A surface that mixes long, positively charged side chains with exposed aliphatic groups poses a double problem: a binder must cover the nonpolar parts without stripping water from charges it cannot satisfy. Here that surface spans helix, strand and loop on a type II toxin-antitoxin system HicA family toxin from a Planctomycetota bacterium, and the binder is a 123-residue nanobody.

Target sequence: MSKGRGIPSLKLRSILKVLTAAGFIPLRTRGSHTFFHHPDCRRLTVSLHPSAEAGPPIVKKIIRDAGLTEAQFLELL

Starting nanobody: QVQLQESGGGLVQAGSSLRLACAATGSDYEILITGWYRQAPGKQRGMVAIITNSGKALYADSVKGRFTISRDNAKNTVYLQMNSLKPEDTATYYCHAFMLGKSDDSDDFEVYWGQGTQVTVSS

This is the structural model for those sequences.
């Protein structure tokens, strides 16, 4: 069983690309908050400045909130 | 300044086809056109079709099998081919995009909507 399978720290740019590849579309921004909608009615808010990195715990929360597995997320990266 | 240019709407009879196009201009930024939304009178804006950077497409159930979204990377243009149009497809269609800064030191991230193009399908 592999440990540290590599949820990396990521910049918002990379997170946006994965979320849009998974069907989450950023519809509006307000300050550091980006609001995503999915066609299947899922919704997600990510709170990051554009230049900031999210560490692994924050990235893992975003993955969970998006309804993805970590493997699915990594495949879209 | 980023500009989204939409074209291809019009008035057609049911069963007809239309092709919408959305192109981005704005040379200093990476612009990702993600797809099309539509809004009928008295309704909220809803997703029609989205396309990813890799060309993967997602569709609203009401348009699956009739509409096809595609991307021409050379022209930075996204197309929506709308076949077998129905009166319930009548709406203003809006192109959606977001802008990513050219470098990591940029704070520029913005959501863009086109001005809207009218599609009217008569029975």
């Amino acid at each position: 069983m592999s440990k540290g399978r590599g949820i990396p720290s990521l910049k918002l740019r990379s997170i946006l690309k994965v979320l849009t590849a998974a069907g989450f579309i950023p519809l509006r921004t307000r300050g550091s908050h980006t609001f995503f909608h999915h066609p299947d009615c899922r919704r997600l808010t990510v709170s990051l400045h554009p230049s900031a990195e999210a560490g692994p715990p924050i990235v893992k929360k975003i993955i969970r909130d998006a309804g993805l597995t970590e493997a699915q997320f990594l495949e879209l990266l | 300044q980023v500009q989204l240019q939409e074209s291809g709407g019009g008035l057609v009879q049911a069963g007809s086809s239309l092709r919408l196009a959305c192109a981005a201009t704005g040379s200093d930024y990476e612009i990702l056109i993600t797809g099309w939304y539509r809004q009928a009178p008295g309704k909220q804006r809803g997703m029609v079709a989205i396309i990813t950077n890799s060309g993967k497409a997602l569709y609203a159930d009401s348009v699956k099998g009739r509409f096809t979204i595609s991307r021409d990377n050379a022209k930075n243009t996204v197309y929506l081919q709308m076949n077998s149009l129905k009166p319930e497809d009548t709406a203003t269609y809006y192109c959606h995009a977001f802008m990513l800064g050219k470098s990591d030191d940029s704070d520029d991230f913005e959501v863009y909507w086109g001005q809207g193009t009218q599609v009217t399908v008569s029975s």

All structures, and all judgments of whether binding rises, falls or holds, are computed rather than measured. Numbering is sequential along each chain and follows no antibody scheme. Edits are always to the binder, and each mutant is built on and compared with the incumbent, the best design so far.

The first mutant carries T34->D + V111->S, in CDR1 and CDR3. The starting nanobody has no reliable modelled placement on the toxin, so its residues have no assignable contacts. Applied to this binder, the pair is predicted to be detrimental to binding. The mutant cannot be placed either, leaving the decline unexplained.

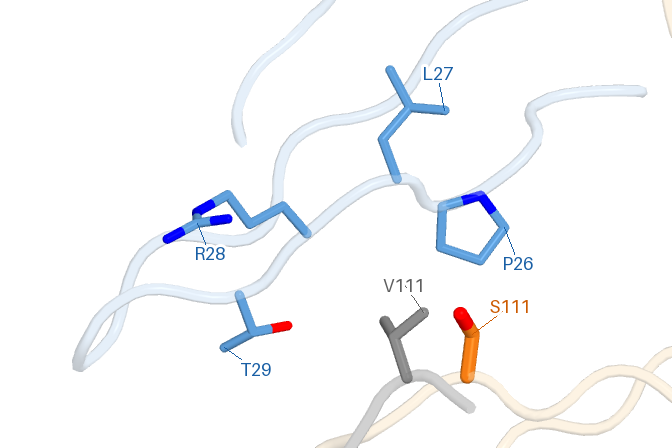
Binder edit V111->S near target P26, L27, R28 and T29, with the old side chain gray, the new one orange and target residues blue. In every panel, a dashed line is a polar contact in that particular model; the description keeps to bonds found in a majority of the models.

H96->I + D104->Q replaces two polar CDR3 residues with no known partners. With these edits, the binder is expected to hold the target about as firmly. I96 grazes target I25 and L27, and Q104 grazes target R13, perhaps too lightly to matter. Neither edit is kept.

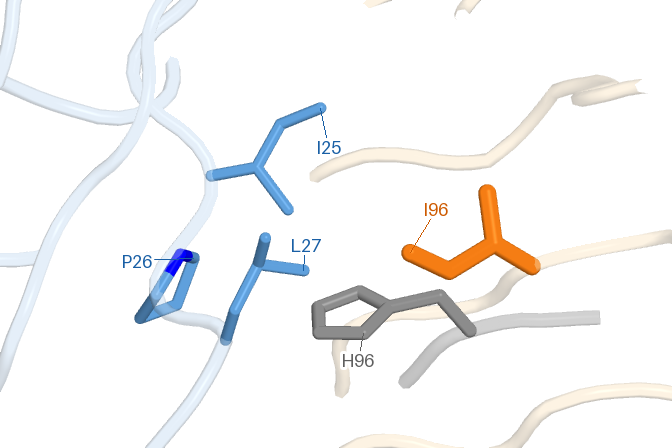
H96->I beside target I25, P26 and L27.

I50->L + D104->G exchanges a CDR2 side chain for its isomer and removes a CDR3 carboxylate. So edited, the nanobody is predicted to bind much as before. No dependable complex emerges, and the start remains the incumbent.

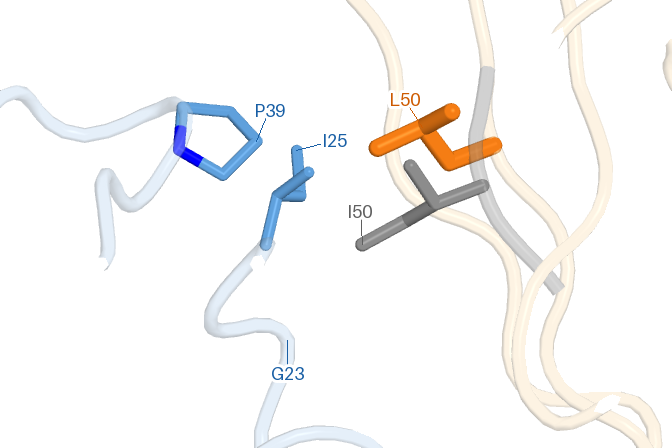
I50->L with target G23, I25 and P39.

E30->R + F98->I + G101->E reverses a CDR1 charge, while CDR3 loses a ring and gains an acid. The combination is predicted to harm binding and is dropped. An arginine might be unwelcome near a basic surface, but there is no settled geometry to support that inference.

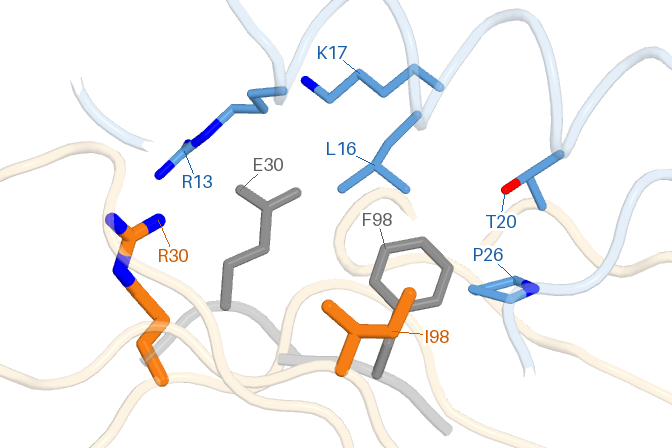
F98->I + E30->R with target R13, L16, K17, T20 and P26.

T34->Y + S106->G adds an aromatic ring to CDR1 and flexibility to CDR3. With both, the modelled hold on the target is about the same. The placement stays uncertain, and the edits are set aside.

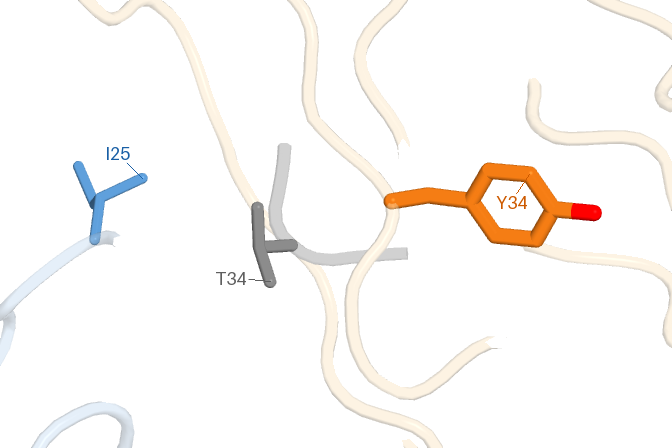
T34->Y near target I25.

T34->W + T52->F + K56->L puts large hydrophobic groups at polar positions in CDR1 and CDR2. The binder is expected to engage the target about as readily as the start, which stays the incumbent. It still lacks a defined orientation, suggesting that added nonpolar area is not sufficient in itself.

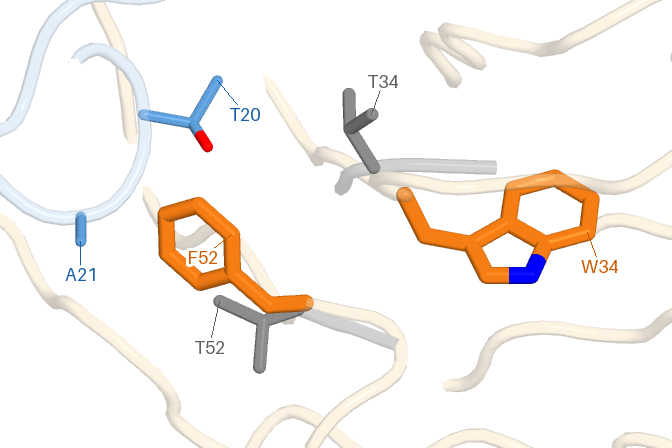
T52->F + T34->W near target T20 and A21, with the old binder superposed on the new pose.

L58->I + V111->S moves a side-chain branch in CDR2 and revisits the CDR3 serine, again with no earlier contacts to consult. Applied to the start, the pair is predicted to benefit binding, and this mutant becomes the incumbent. A defined complex appears, in which I58 rests against target P39 and S111 has no lasting contact. The fit of isoleucine against the proline ring is a plausible cause, although an indirect effect of S111 on the loop cannot be excluded.

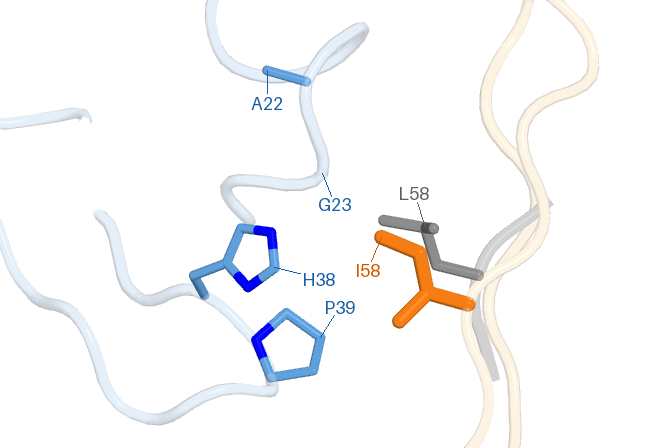
L58->I with target A22, G23, H38 and P39.

I58->L + L100->E + F109->Q reverts the residue on target P39 and alters CDR3, where L100 lies against target R13 and K17, and F109 against target L16 and T29. With these edits, the binder is predicted to hold the target far less firmly, and they are discarded. The defined complex is lost. Glutamate might seem a natural partner for arginine and lysine, but leucine probably uses their hydrocarbon stems. Any of the three edits could be responsible.

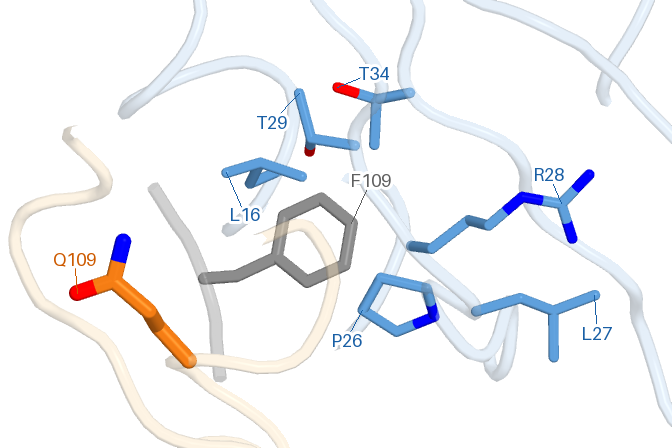
F109->Q superposed on the incumbent's pose, with target L16, P26, L27, R28, T29 and T34.

I50->L + I58->E + F109->W changes the residues that meet target I25, P39, and L16 with T29, respectively. The binder is now expected to bind less readily, so the incumbent stands. The mutant has no trustworthy placement. A carboxylate may be a poor cover for proline, or the indole may be too large for its site.

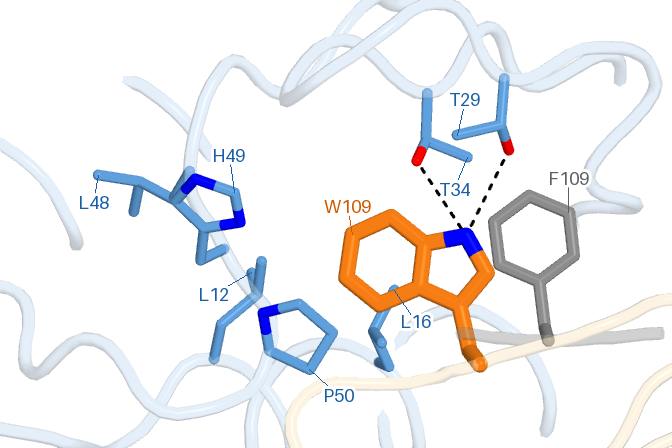
F109->W among target L12, L16, T29, T34 and P50.

In I33->T + S54->E + D105->N, the outgoing CDR1 isoleucine contacts target T20 and I25, the CDR2 serine skims target A21, and the CDR3 aspartate has no steady partner. The set is predicted to be strongly detrimental and is rejected. The binder no longer settles on the toxin, possibly because threonine offers less nonpolar surface or because glutamate brings a charge beside the alanine's methyl group.

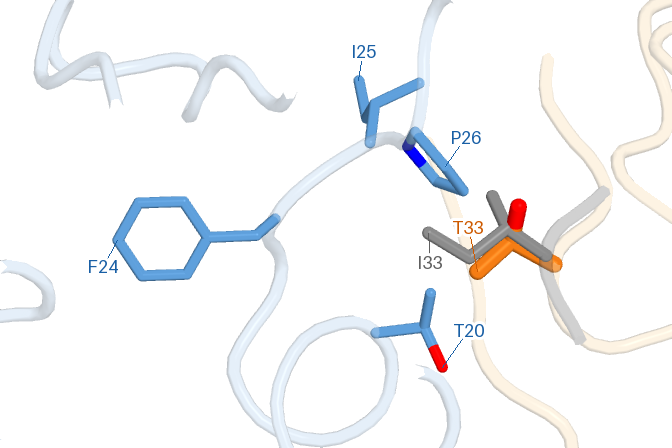
I33->T superposed on the incumbent's pose, with target T20, F24, I25 and P26.

S54->V + F98->L + S103->D alters the same serine near target A21 along with CDR3, where F98 sits on target P26 and S103 just reaches target R13. With these edits, the binder is predicted to hold the target far more firmly, and all three are carried forward. V54 now packs against A21, L98 retains P26, and D103 forms a backbone hydrogen bond with R13.

Elsewhere, binder T52 gains a hydrogen bond to the backbone of target A21, S106 a backbone hydrogen bond with target R13, and D107 a contact with target L12, while I50 leaves target I25. Closer seating of CDR2 and better organization of CDR3 around the arginine are likely contributors, but no single edit can be credited.

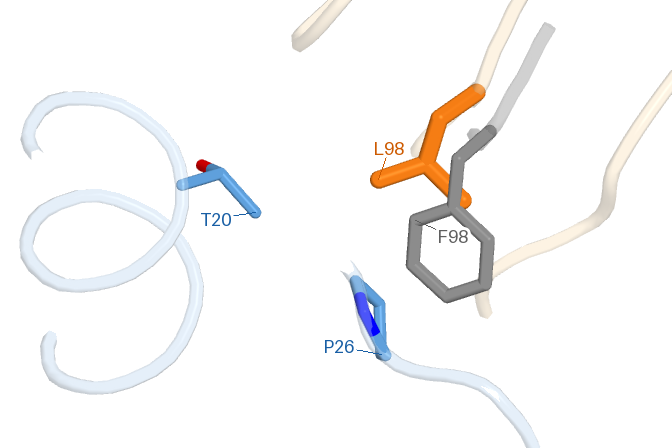
F98->L beside target T20 and P26.

L100->Y + G101->D + D107->Y is confined to CDR3. In the incumbent, L100 covers target R13 and K17, G101 makes a backbone hydrogen bond with R13, and D107 touches target L12. The edited binder is expected to bind far less readily and is not retained. Y100 contacts target R13 and L16, D101 keeps the backbone bond, and Y107 reaches target L12 and P50. However, the salt bridges from binder E30 to target R13 and from binder D105 to target K11 disappear, as does the bond from S106 to R13. The bulkier loop seems to gain packing at the expense of its polar network.

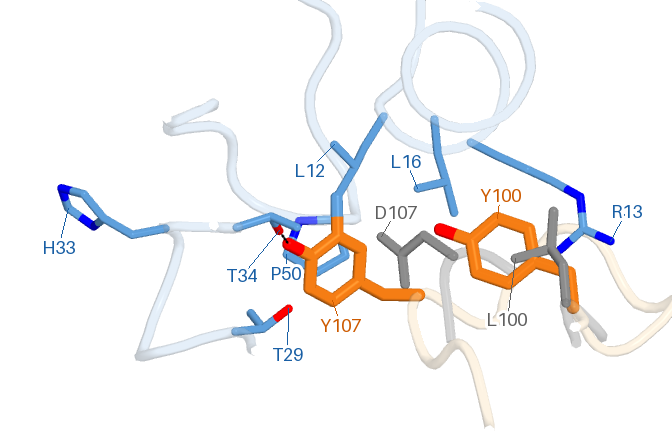
D107->Y + L100->Y with target L12, R13, L16, T29 and P50.

E30->V + T52->I replaces a CDR1 acid that pairs with target R13 and K17, and a CDR2 threonine that touches target A21 and bonds to its backbone. Applied to the incumbent, the pair is predicted to be highly detrimental and is dropped. No reliable complex remains. Isoleucine keeps the branching of threonine but lacks its hydroxyl, so the missing hydrogen bond is a candidate cause, alongside the missing charge.

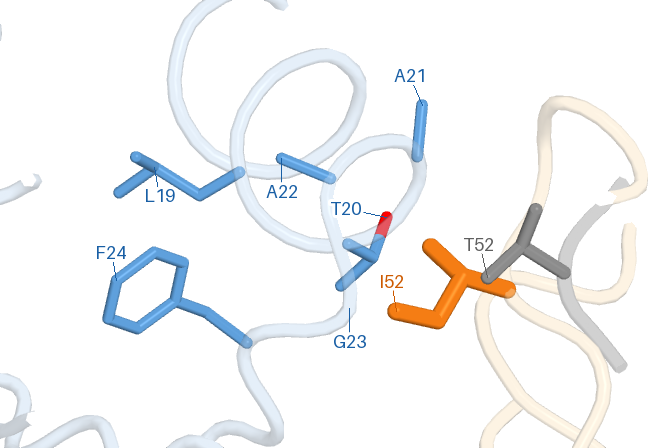
T52->I superposed on the incumbent's pose, with target L19 through F24.

E30->Y + I33->L + N53->S replaces the same salt-bridging acid, together with CDR1 I33 on target T20 and CDR2 N53 at the edge of target A21. With these edits, the computed hold is firmer, and the mutant becomes the incumbent. Y30 lies against target K17, which binder L32 now also contacts, while L33 stays on T20 and S53 remains peripheral. The salt bridges at position 30 thus appear dispensable in this setting. Packing along the lysine may compensate for them, though the share of each edit is unknown.

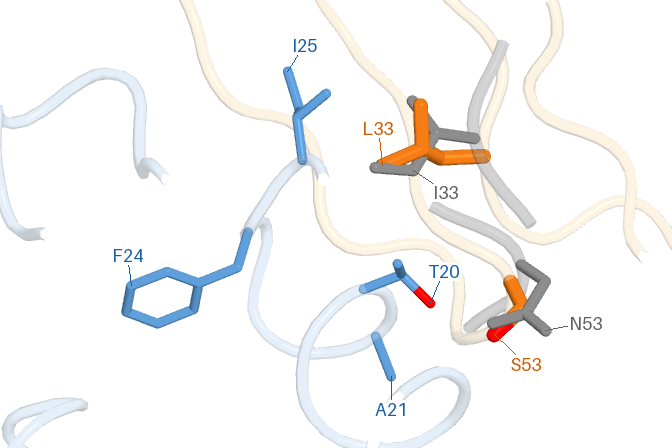
I33->L + N53->S near target T20, A21, F24 and I25.

D107->S + F109->Y returns to CDR3. D107 touches target L12 and has a backbone hydrogen bond with target R28, while F109 nestles among target L16, P26, L27, R28 and T34. The binder is predicted to bind about as before, and the incumbent is kept. S107 retains L12, and Y109 contacts L16 and P26 while hydrogen bonding to target T29, including its backbone. These new bonds may merely offset the lost bond to R28, the narrower packing of the ring and the departure of binder L33 from target T20.

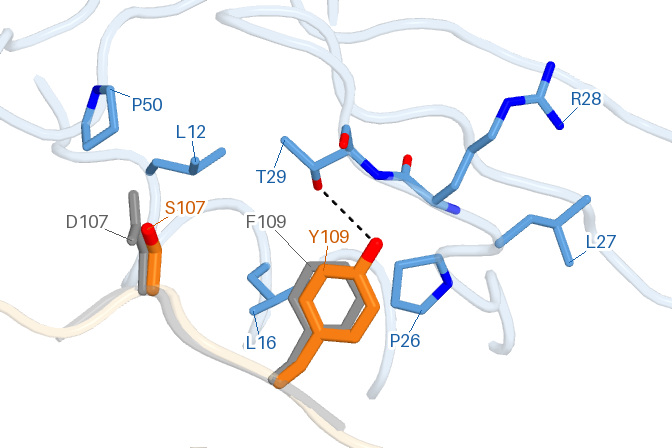
F109->Y + D107->S with target L12, L16, P26, R28 and T29.

D105->N + F109->S + E110->D neutralizes the CDR3 partner of target K11, removes the ring between target L16 and P26, and shortens an acid with no stable contact. The combination is predicted to be severely detrimental to binding and is discarded. The mutant cannot be placed with confidence. Serine probably leaves the ring's site unfilled, and losing the salt bridge may add to the cost.

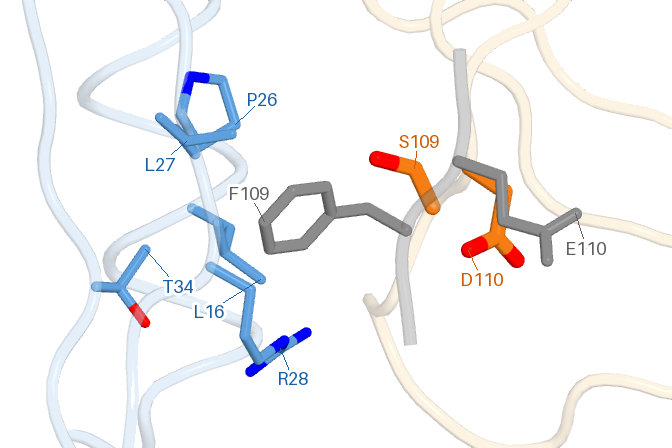
F109->S + E110->D superposed on the incumbent's pose, with target L16, P26, L27, R28 and T34.

L98->F + D103->E + F109->S changes the CDR3 leucine on target P26, the aspartate bonded to target R13, and the same ring. With these edits, the binder is expected to hold the target far less firmly, so none is kept. F98 spreads over target L16, T20 and P26, and E103 preserves the backbone bond, but S109 only brushes L16. Binder L32 and L33 pick up target L16 and I25, respectively, D107 shifts from target L12 to P50, and T52 loses its bond to target A21. Both mutants containing F109->S fare much worse, which implicates the missing ring without isolating it.

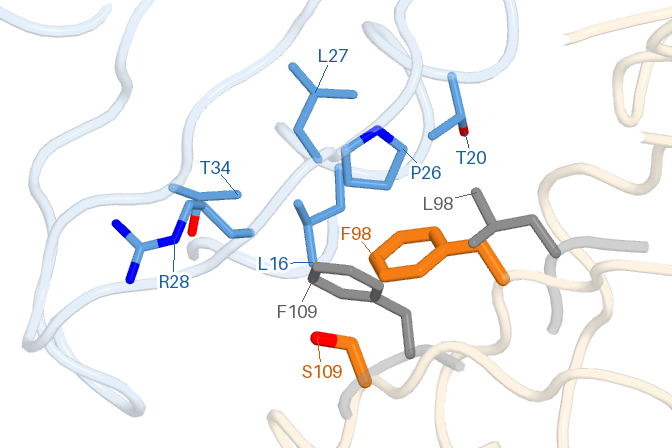
F109->S + L98->F with target L16, T20, P26, L27, R28 and T34.

The best design overall carries E30->Y + I33->L + N53->S + S54->V + L58->I + F98->L + S103->D + V111->S. It has a confidently modelled interface and is predicted to bind far better than the start.

Final nanobody: QVQLQESGGGLVQAGSSLRLACAATGSDYYILLTGWYRQAPGKQRGMVAIITSVGKAIYADSVKGRFTISRDNAKNTVYLQMNSLKPEDTATYYCHALMLGKDDDSDDFESYWGQGTQVTVSS

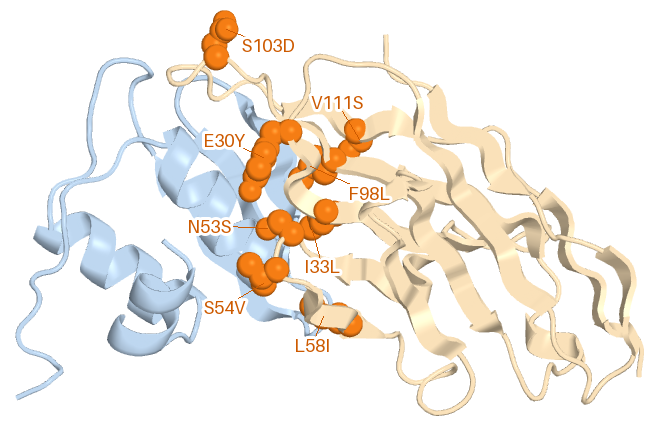
The whole final complex, with the target pale blue, the binder pale orange and side chains that differ from the start as orange spheres.

The predictions favor a binder that combines fitted nonpolar contacts with a polar CDR3 network. Binder position 109 suits a phenyl ring against target L16, P26 and the adjoining strand, with tyrosine apparently tolerated. Moderate aliphatic side chains supply much of the remaining packing: L98 on target P26, L33 on target T20, V54 on target A21 and L76, and I58 with framework M47 on target P39. Position 52 appears to want a small hydroxyl-bearing residue that can reach the backbone of target A21.

The target's basic residues call for different treatments. In the favored model, target K17 is covered by binder Y30, L32 and L100, and target K11 pairs with binder D105. Target R13 lies against L100 and is held by backbone hydrogen bonds involving G101, D103, D104 and S106. Because the edits come in groups, the cautions remain inferences: avoid small or polar aliphatic replacements for the ring at 109, acids at the packing positions 54, 58 and 100, loss of the hydroxyl at 52, and extra CDR3 bulk that disturbs the bonds to target K11 and R13.